Designing a minibinder against ATP–cobalamin adenosyltransferase

A phenylalanine on one of the target's helices was the landmark of this site, with two more nearby, one on a strand and one in a loop. The target was an ATP–cobalamin adenosyltransferase from Sulfolobales, and the binder had 65 residues in three helices. Every structure and outcome here was computed, not measured.

The target sequence: MKWFTGTGDSGKTFVPSEGNVWKYDEVVEALGDLDELNSLLGVVSSLYPEVKEILEEVQNDVFSISSEIAGFDMGFSNTEVEKLEKGIAKLDKELPPLNNFVLPGGSLPASFLHLSRAVCRRAERSVVKLYTQGKAKEVHVKYLNRLSSLLFVLALWVNLKTGHNNVVWKGRAHK

The starting binder: NKKERRKKQAAKVYRIGQKFIKFLEDEEEREELQEQLDKLVEKLENGEATKKDIVAVIYRILKNI

Predicted structure:
């Protein structure tokens, strides 16, 4: 088994939907952003295994979106978005009312969930660009938009479950 | 049906895999992928191809991007 072969050393790569392209192609950028998101979700699963099942489902969905952008038919549909919405509702039932603006932080896994949310939002921007070019589906954008909401709620839930306080923005006192 | 959908997906994955092989610069890697594609076809002909077999090829291609 070889760990490297020299394929791609010219700065070119093969994307099924696009052919041979430069590695800076907008499709390659979006696929890279989605790959980074999945890597971060793996970090969270390792740090706090109690969320592994939900995050592995998300990682599987993100892989499916990447596959569709690359040109494979994975049957990705609004069903996957609805699963996120149900997950958010379930987590929300366990959370106390949120009366303050929350800053990223708390436990280590919650902090990485906040980071994952930021990376998810960047991946969404890349996928939105592809969508406006007919290279991604509206449902891909919808999923990533909803996923950023799930990751925020999950970060709050992890802090609750691990006995950590959320980081609350106090603002400045007004006269 | 499930069986017919799997056949369509496998055929597409096979065609894309053949194009991907031409991009690969390493002869050993080309031989390994060709062997993987040949096994996929054999399993399809025997009614033994699974979704896992198809996804394995997709994964290999995506990892190269």
């Amino acid at each position: 088994m070889k760990w490297f072969t020299g394929t791609g050393d010219s700065g070119k790569t093969f994307v099924p939907s696009e052919g041979n392209v430069w590695k800076y192609d907008e499709v390659v950028e979006a696929l890279g952003d989605l790959d980074e998101l999945n890597s971060l979700l793996g970090v969270v699963s390792s740090l706090y295994p109690e969320v592994k099942e939900i995050l592995e489902e998300v990682q599987n969905d993100v892989f499916s979106i990447s596959s569709e952008i690359a040109g494979f038919d994975m049957g990705f549909s609004n069903t996957e978005v609805e699963k996120l919405e149900k997950g958010i509702a379930k987590l929300d039932k366990e959370l106390p009312p949120l009366n303050n603006f929350v800053l990223p932080g708390g436990s280590l896994p919650a902090s990485f969930l906040h980071l994952s949310r930021a990376v998810c939002r960047r991946a969404e921007r890349s996928v939105v660009k592809l969508y406006t070019q007919g290279k991604a589906k509206e449902v891909h954008v919808k999923y990533l938009n909803r996923l950023s909401s799930l990751l925020f709620v999950l970060a709050l839930w992890v802090n609750l479950k691990t006995g950590h306080n959320n980081v609350v923005w106090k603002g400045r006192a007004h006269k | 049906n499930k069986k017919e959908r799997r056949k369509k997906q496998a055929a597409k994955v096979y065609r894309i895999g053949q194009k991907f092989i031409k991009f690969l610069e390493d002869e050993e890697e080309r031989e390994e992928l060709q062997e993987q594609l040949d096994k996929l076809v054999e399993k399809l002909e025997n009614g033994e191809a699974t979704k896992k077999d198809i996804v394995a090829v997709i994964y290999r291609i995506l990892k190269n991007i």

Our landmark was target F63, which faced the binder's third helix. The binder's first helix ran along target F14 and F72. Every swap was made in the binder, on the best design so far, the current lead.

The binder bearing E25K+D53E+Y59F was predicted to stick less well than the start. Binder E25 had hydrogen-bonded through its backbone to target T7, Y59 had rested on target F63, and D53 had no steady partner. The variant had no reliable pose to explain the loss.

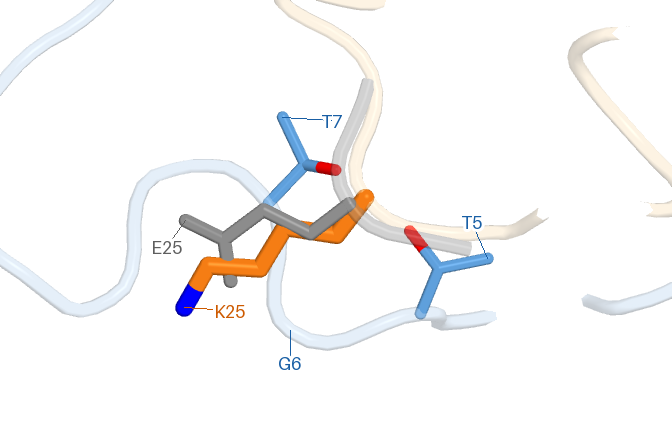
E25K near target T5, G6 and T7, with the old side chain gray, the new one orange and target residues blue. Only one of the repeated predictions is pictured each time, with dashes for its possible hydrogen bonds; the description keeps to bonds found in a majority of the models.

With F20M+V55E, binding was expected to increase, and this became the current lead. Methionine kept the phenylalanine's contact with target F14, while position 55 shifted from target F63 to M74. Glutamate may suit that spot because its carbon stem can pack while its charge stays in water, though either swap could have supplied the gain.

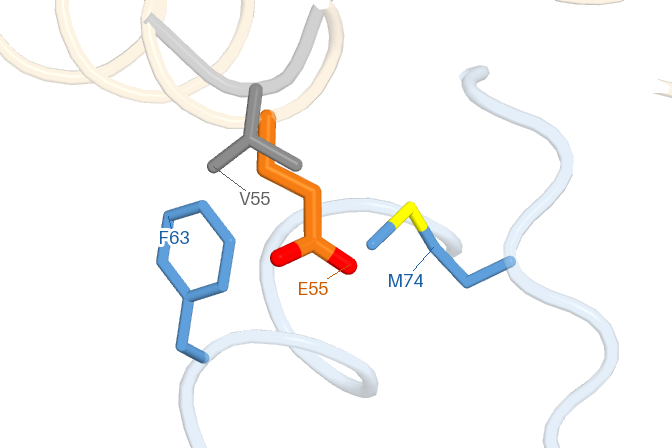
V55E with target F63 and M74.

Against E25Y+L62Y, the current lead remained the better predicted binder. Binder Y25 kept the backbone bond to target T7 and added packing. Y62 reached target L31 and hydrogen-bonded to D35, but gave up the leucine's contacts with target S67 and F72. New contacts did not guarantee a better design.

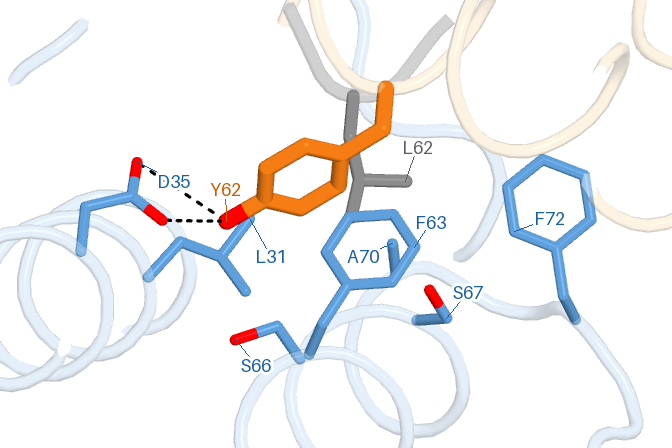
L62Y among target L31, D35, F63, S66, S67 and F72.

The computed effect of L24F+L62A was a large drop in binding, with no dependable pose. Binder L24 had only grazed target T7, whereas L62 had lain against target F63, S66, S67 and F72. Alanine may have left a hollow there, but the new phenylalanine could also have been responsible.

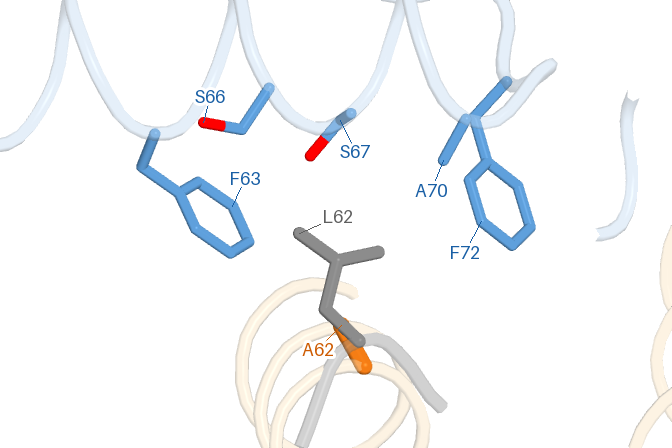
L62A overlaid on the earlier pose, with target F63, S66, S67 and F72.

In the L62F+N64L variant, the modelled bond was about as strong as in the current lead, which stayed. Binder F62 traded target F72 for L31 and A70, while binder I65 lost target L31. Position 64 still just brushed target T13. A nonpolar ring seemed acceptable at 62.

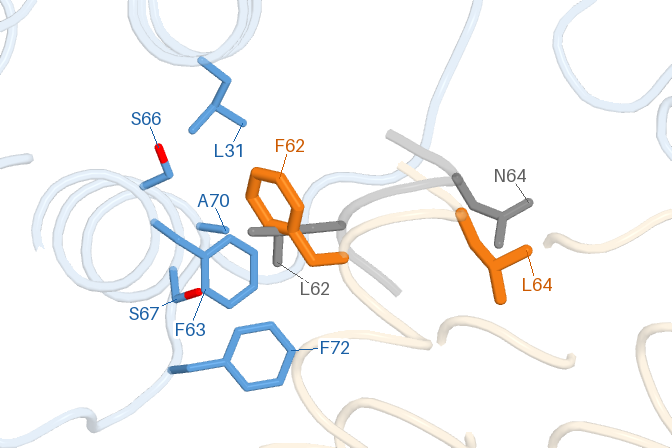
L62F+N64L with target L31, F63, S66, S67, A70 and F72.

The binder bearing Q9L+M20Y was predicted to hold about as well as the current lead and was not kept. Position 9 exchanged a hydrogen bond to the backbone of target D73 for packing on F72, and tyrosine took over methionine's place on target F14. Gains and losses may have cancelled.

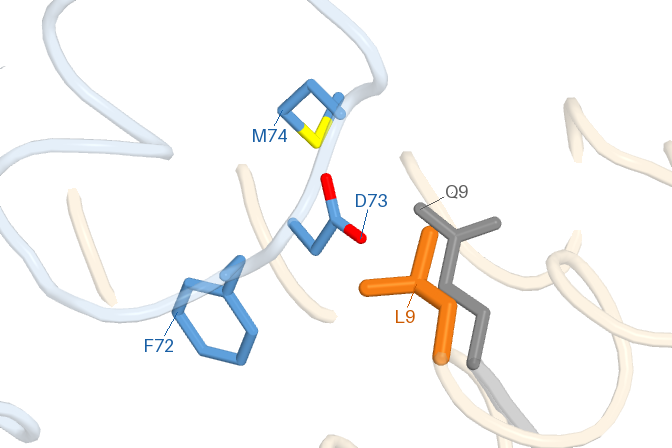
Q9L with target F72, D73 and M74.

Once I16T+F23H+Y59D came in, binding was expected to rise, giving a new lead. Binder T16 still met target P16 and F72, and D59 still met target F63. H23 kept only target F14 from the phenylalanine's broader footprint. The contacts did not explain the gain, but these three positions evidently tolerated smaller, more polar side chains.

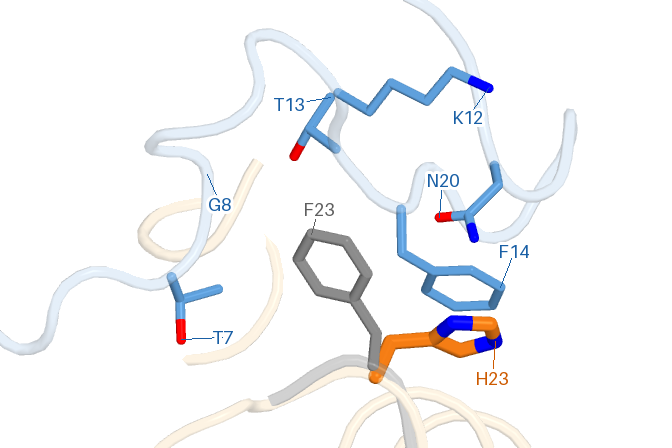
F23H with target T7, K12, T13 and F14.

With H23M+E25A+I65Q, the current lead was by far the better predicted binder, and no credible pose emerged. Binder H23 had touched target F14, and E25 had bonded to target T7. I65 had nestled against target V15, P16 and L31, a greasy patch that probably suited glutamine poorly, although no single swap was isolated.

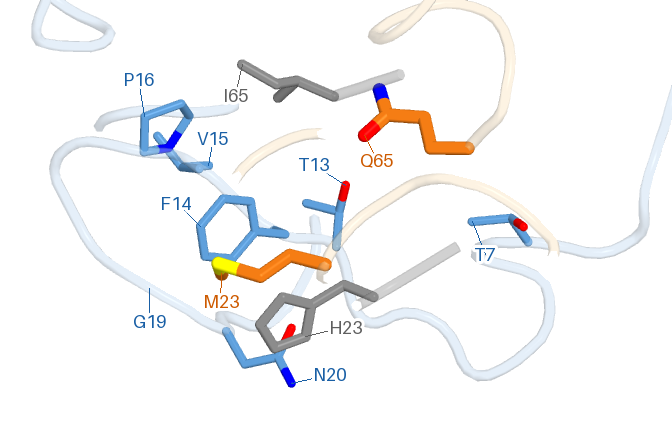
H23M+I65Q overlaid on the earlier pose, with target T13, F14, V15 and P16.

For K12I+L24F+E55Q, the computed effect was a steep loss, without a trustworthy pose. Isoleucine could not offer the side-chain hydrogen bond that lysine can make to the backbone of target G71, and glutamine removed a charge beside target F63 and M74. L24F had now appeared in two large losses, making it a suspect too.

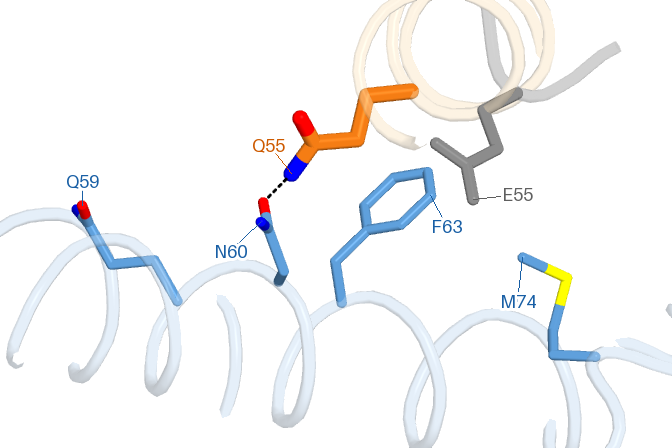
E55Q with target Q59, N60, F63 and M74.

In the E25F+L62I variant, the modelled bond was weaker than in the current lead. Binder F25 kept the backbone bond to target T7 and added packing. I62 held target F63 but exchanged S66 for S67, and binder E55 and I58 both lost target F63. Isoleucine's branch near the backbone may have disturbed the helix's seating.

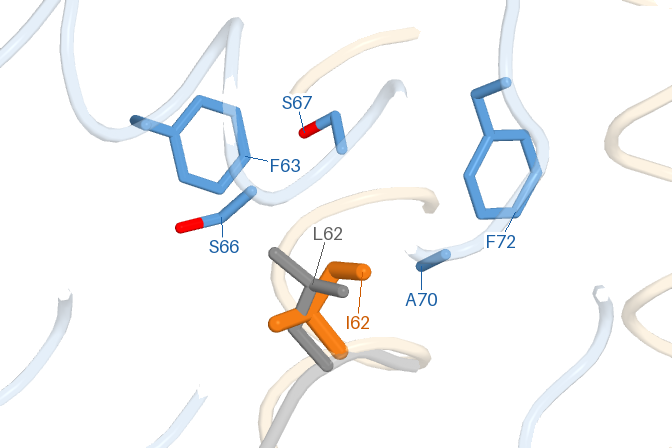
L62I with target F63, S66, S67, A70 and F72.

The binder bearing H23S+E29Q+E55M was predicted to stick less well than the current lead. Serine still reached target F14, and binder Q29 moved its hydrogen bond from target T5 to T7. M55 kept target F63 but lost M74, so a greasier side chain brought no extra partner.

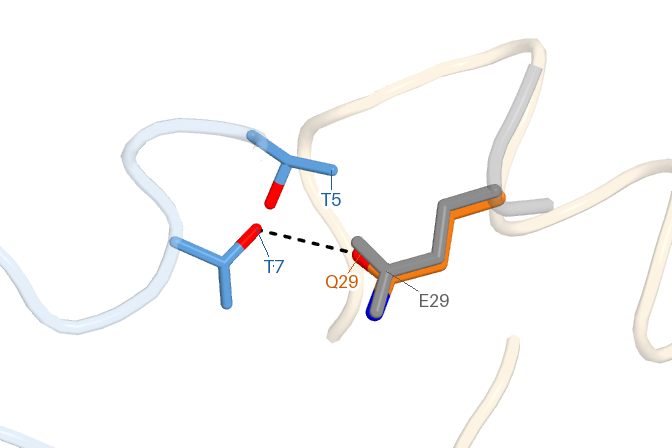
E29Q with target T5 and T7.

With M20L+L24A, binding was expected to fall sharply, and the pose became uncertain. Binder M20 had lain on target F14, while L24 had scarcely met target T7. Since phenylalanine and tyrosine had also served at 20, methionine was not essential. L24 may have supported the binder's own fold.

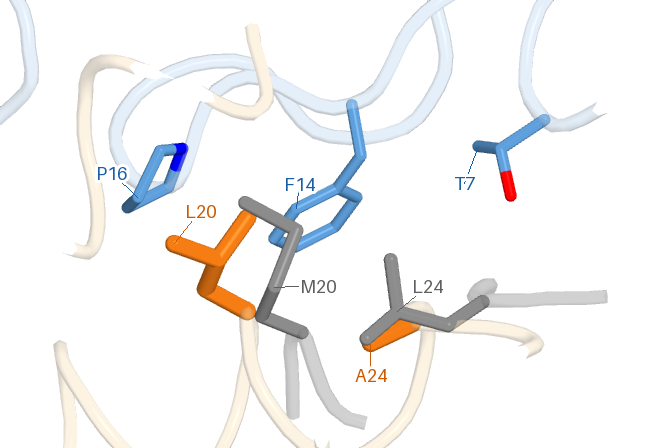
M20L+L24A with target T7, F14 and P16.

Set against E55L+I58Y, the current lead was much the better predicted binder. Both new residues kept their old partners, with L55 adding target N60 and Y58 adding target S67. Yet binder Q9, V13 and E25 lost their holds on target D73, F72 and T7. Perhaps the bulky tyrosine levered the first helix out of position.

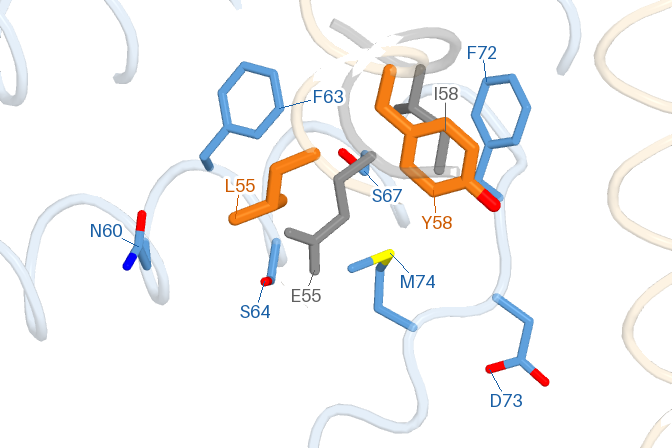
E55L+I58Y with target N60, F63, S67, F72 and M74.

The computed effect of K8R+Q9Y was better binding, and this became the current lead. Binder Y9 preserved glutamine's hydrogen bond to the backbone of target D73 and also packed against that residue. Position 8 had no steady partner before or after, so the tyrosine, offering both a donor and a flat ring, was the likelier contributor.

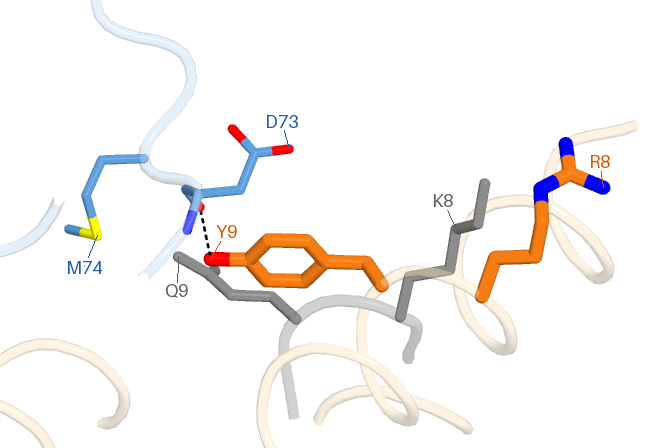
K8R+Q9Y with target D73 and M74.

In the K19Y+H23M variant, the modelled bond was far weaker, with no settled pose. Both original residues had leaned on target F14. H23M had now featured in two large losses, hinting that this edge disliked methionine, though it was never tried alone.

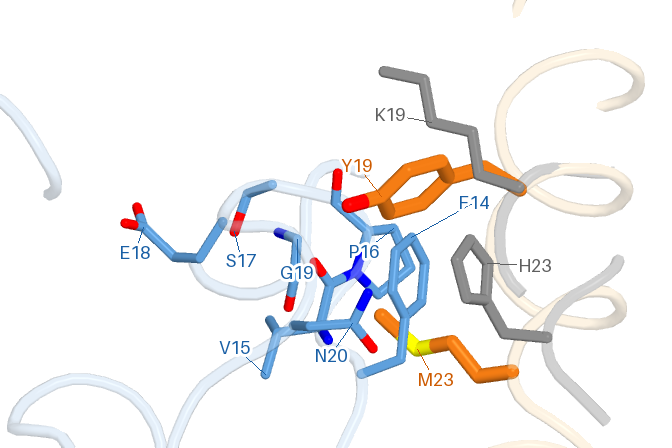
K19Y+H23M overlaid on the earlier pose, with target F14, V15 and P16.

The binder bearing G17A+K51R was predicted to stick better and took over as the lead. Alanine turned a glancing touch on target F72 into packing, and it generally steadies a helix better than glycine. Lysine had no steady partner, but arginine's several donors reached both target S64 and the backbone of M74. Either swap, or both, could have helped.

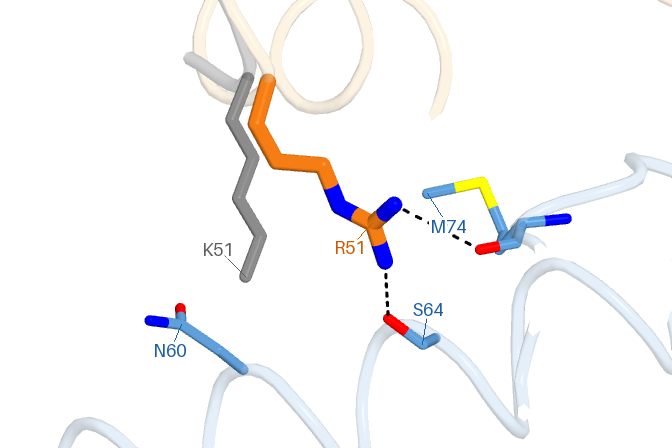
K51R with target N60, S64 and M74.

With I58Q+N64L, binding was expected to drop steeply, and no reliable pose remained. Binder I58 had sat among target F63, S67, F72 and M74, a largely nonpolar pocket where an amide would probably be ill at ease. N64L, at the fringe by target T13, had appeared earlier in a level result, which pointed suspicion at I58Q.

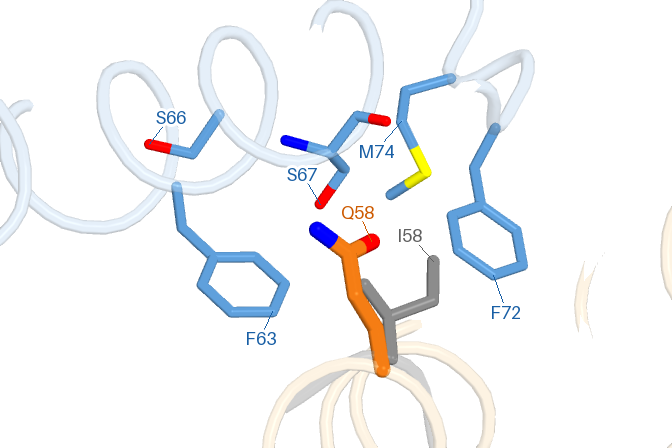
I58Q overlaid on the earlier pose, with target F63, S66, S67, F72 and M74.

Faced with L24I+E25K+E55M, the current lead stayed the better predicted binder. Binder I24 grazed target T7, K25 made a backbone bond to it, and M55 added target N60 to F63. These small gains did not account for the decline, but every design that replaced E55 had now lost ground.

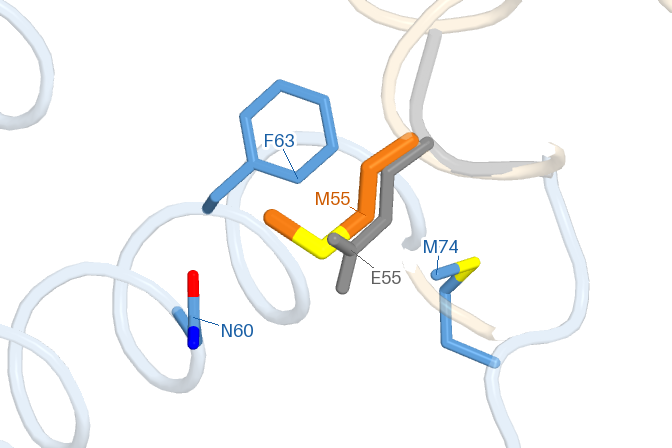
E55M with target N60, F63 and M74.

The computed effect of M20V+I58V was reduced binding. Binder V20 still met target F14 and P16, but V58 kept only target F63 and F72, losing S67 and M74. The shorter side chain probably underfilled the pocket.

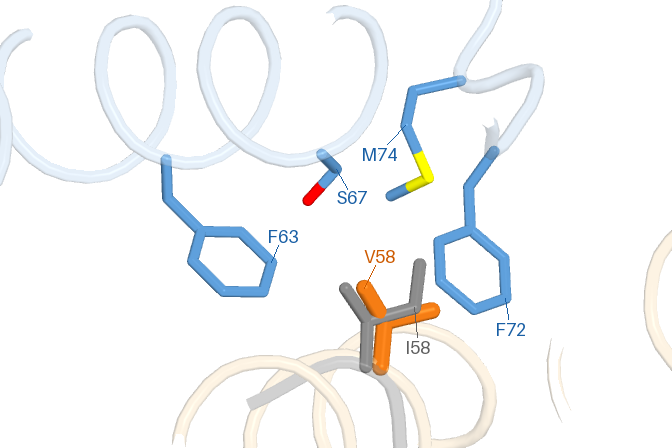
I58V with target F63, S67, F72 and M74.

The best design overall was therefore the one that gained G17A+K51R, having inherited F20M+V55E, I16T+F23H+Y59D and K8R+Q9Y. It was predicted to bind far better than the start, with a confidently modelled interface.

The final binder: NKKERRKRYAAKVYRTAQKMIKHLEDEEEREELQEQLDKLVEKLENGEATRKDIEAVIDRILKNI

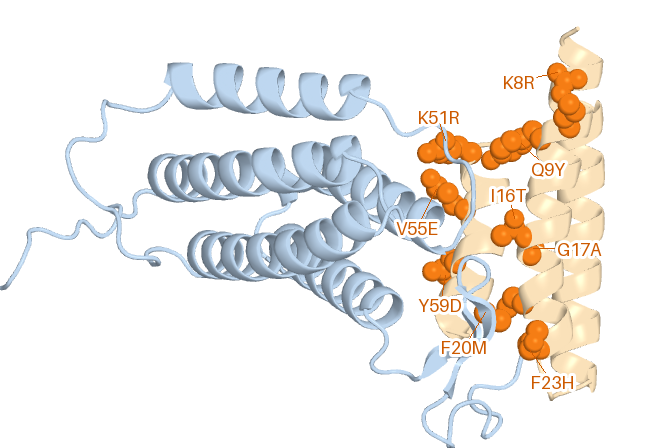
The whole final complex, with the target pale blue, the binder pale orange and the side chains that differ from the start as orange spheres.

So what did this target want? The predictions favored a closely fitted nonpolar center: isoleucine at binder 58 among target F63, F72 and M74, leucine or phenylalanine at 62 on target F63, and isoleucine at 65 against target V15 and L31. Along the first helix, they favored small T16 and A17 on target F72, with K19, M20 and H23 covering target F14.

Around that center, they favored polar side chains: binder Y9 and K12 bonding to target D73, R51 reaching target S64 and M74, and acidic E55 and D59 beside target F63. Binder D26 kept its salt bridge to target K2, though it was never varied.

Because swaps always came in groups, the warnings remained inferences. The predictions discouraged shrinking, enlarging or adding polarity at binder 58, replacing L24 or E55, and putting methionine at 23. Extra bulk and extra contacts alone did not reliably improve predicted binding.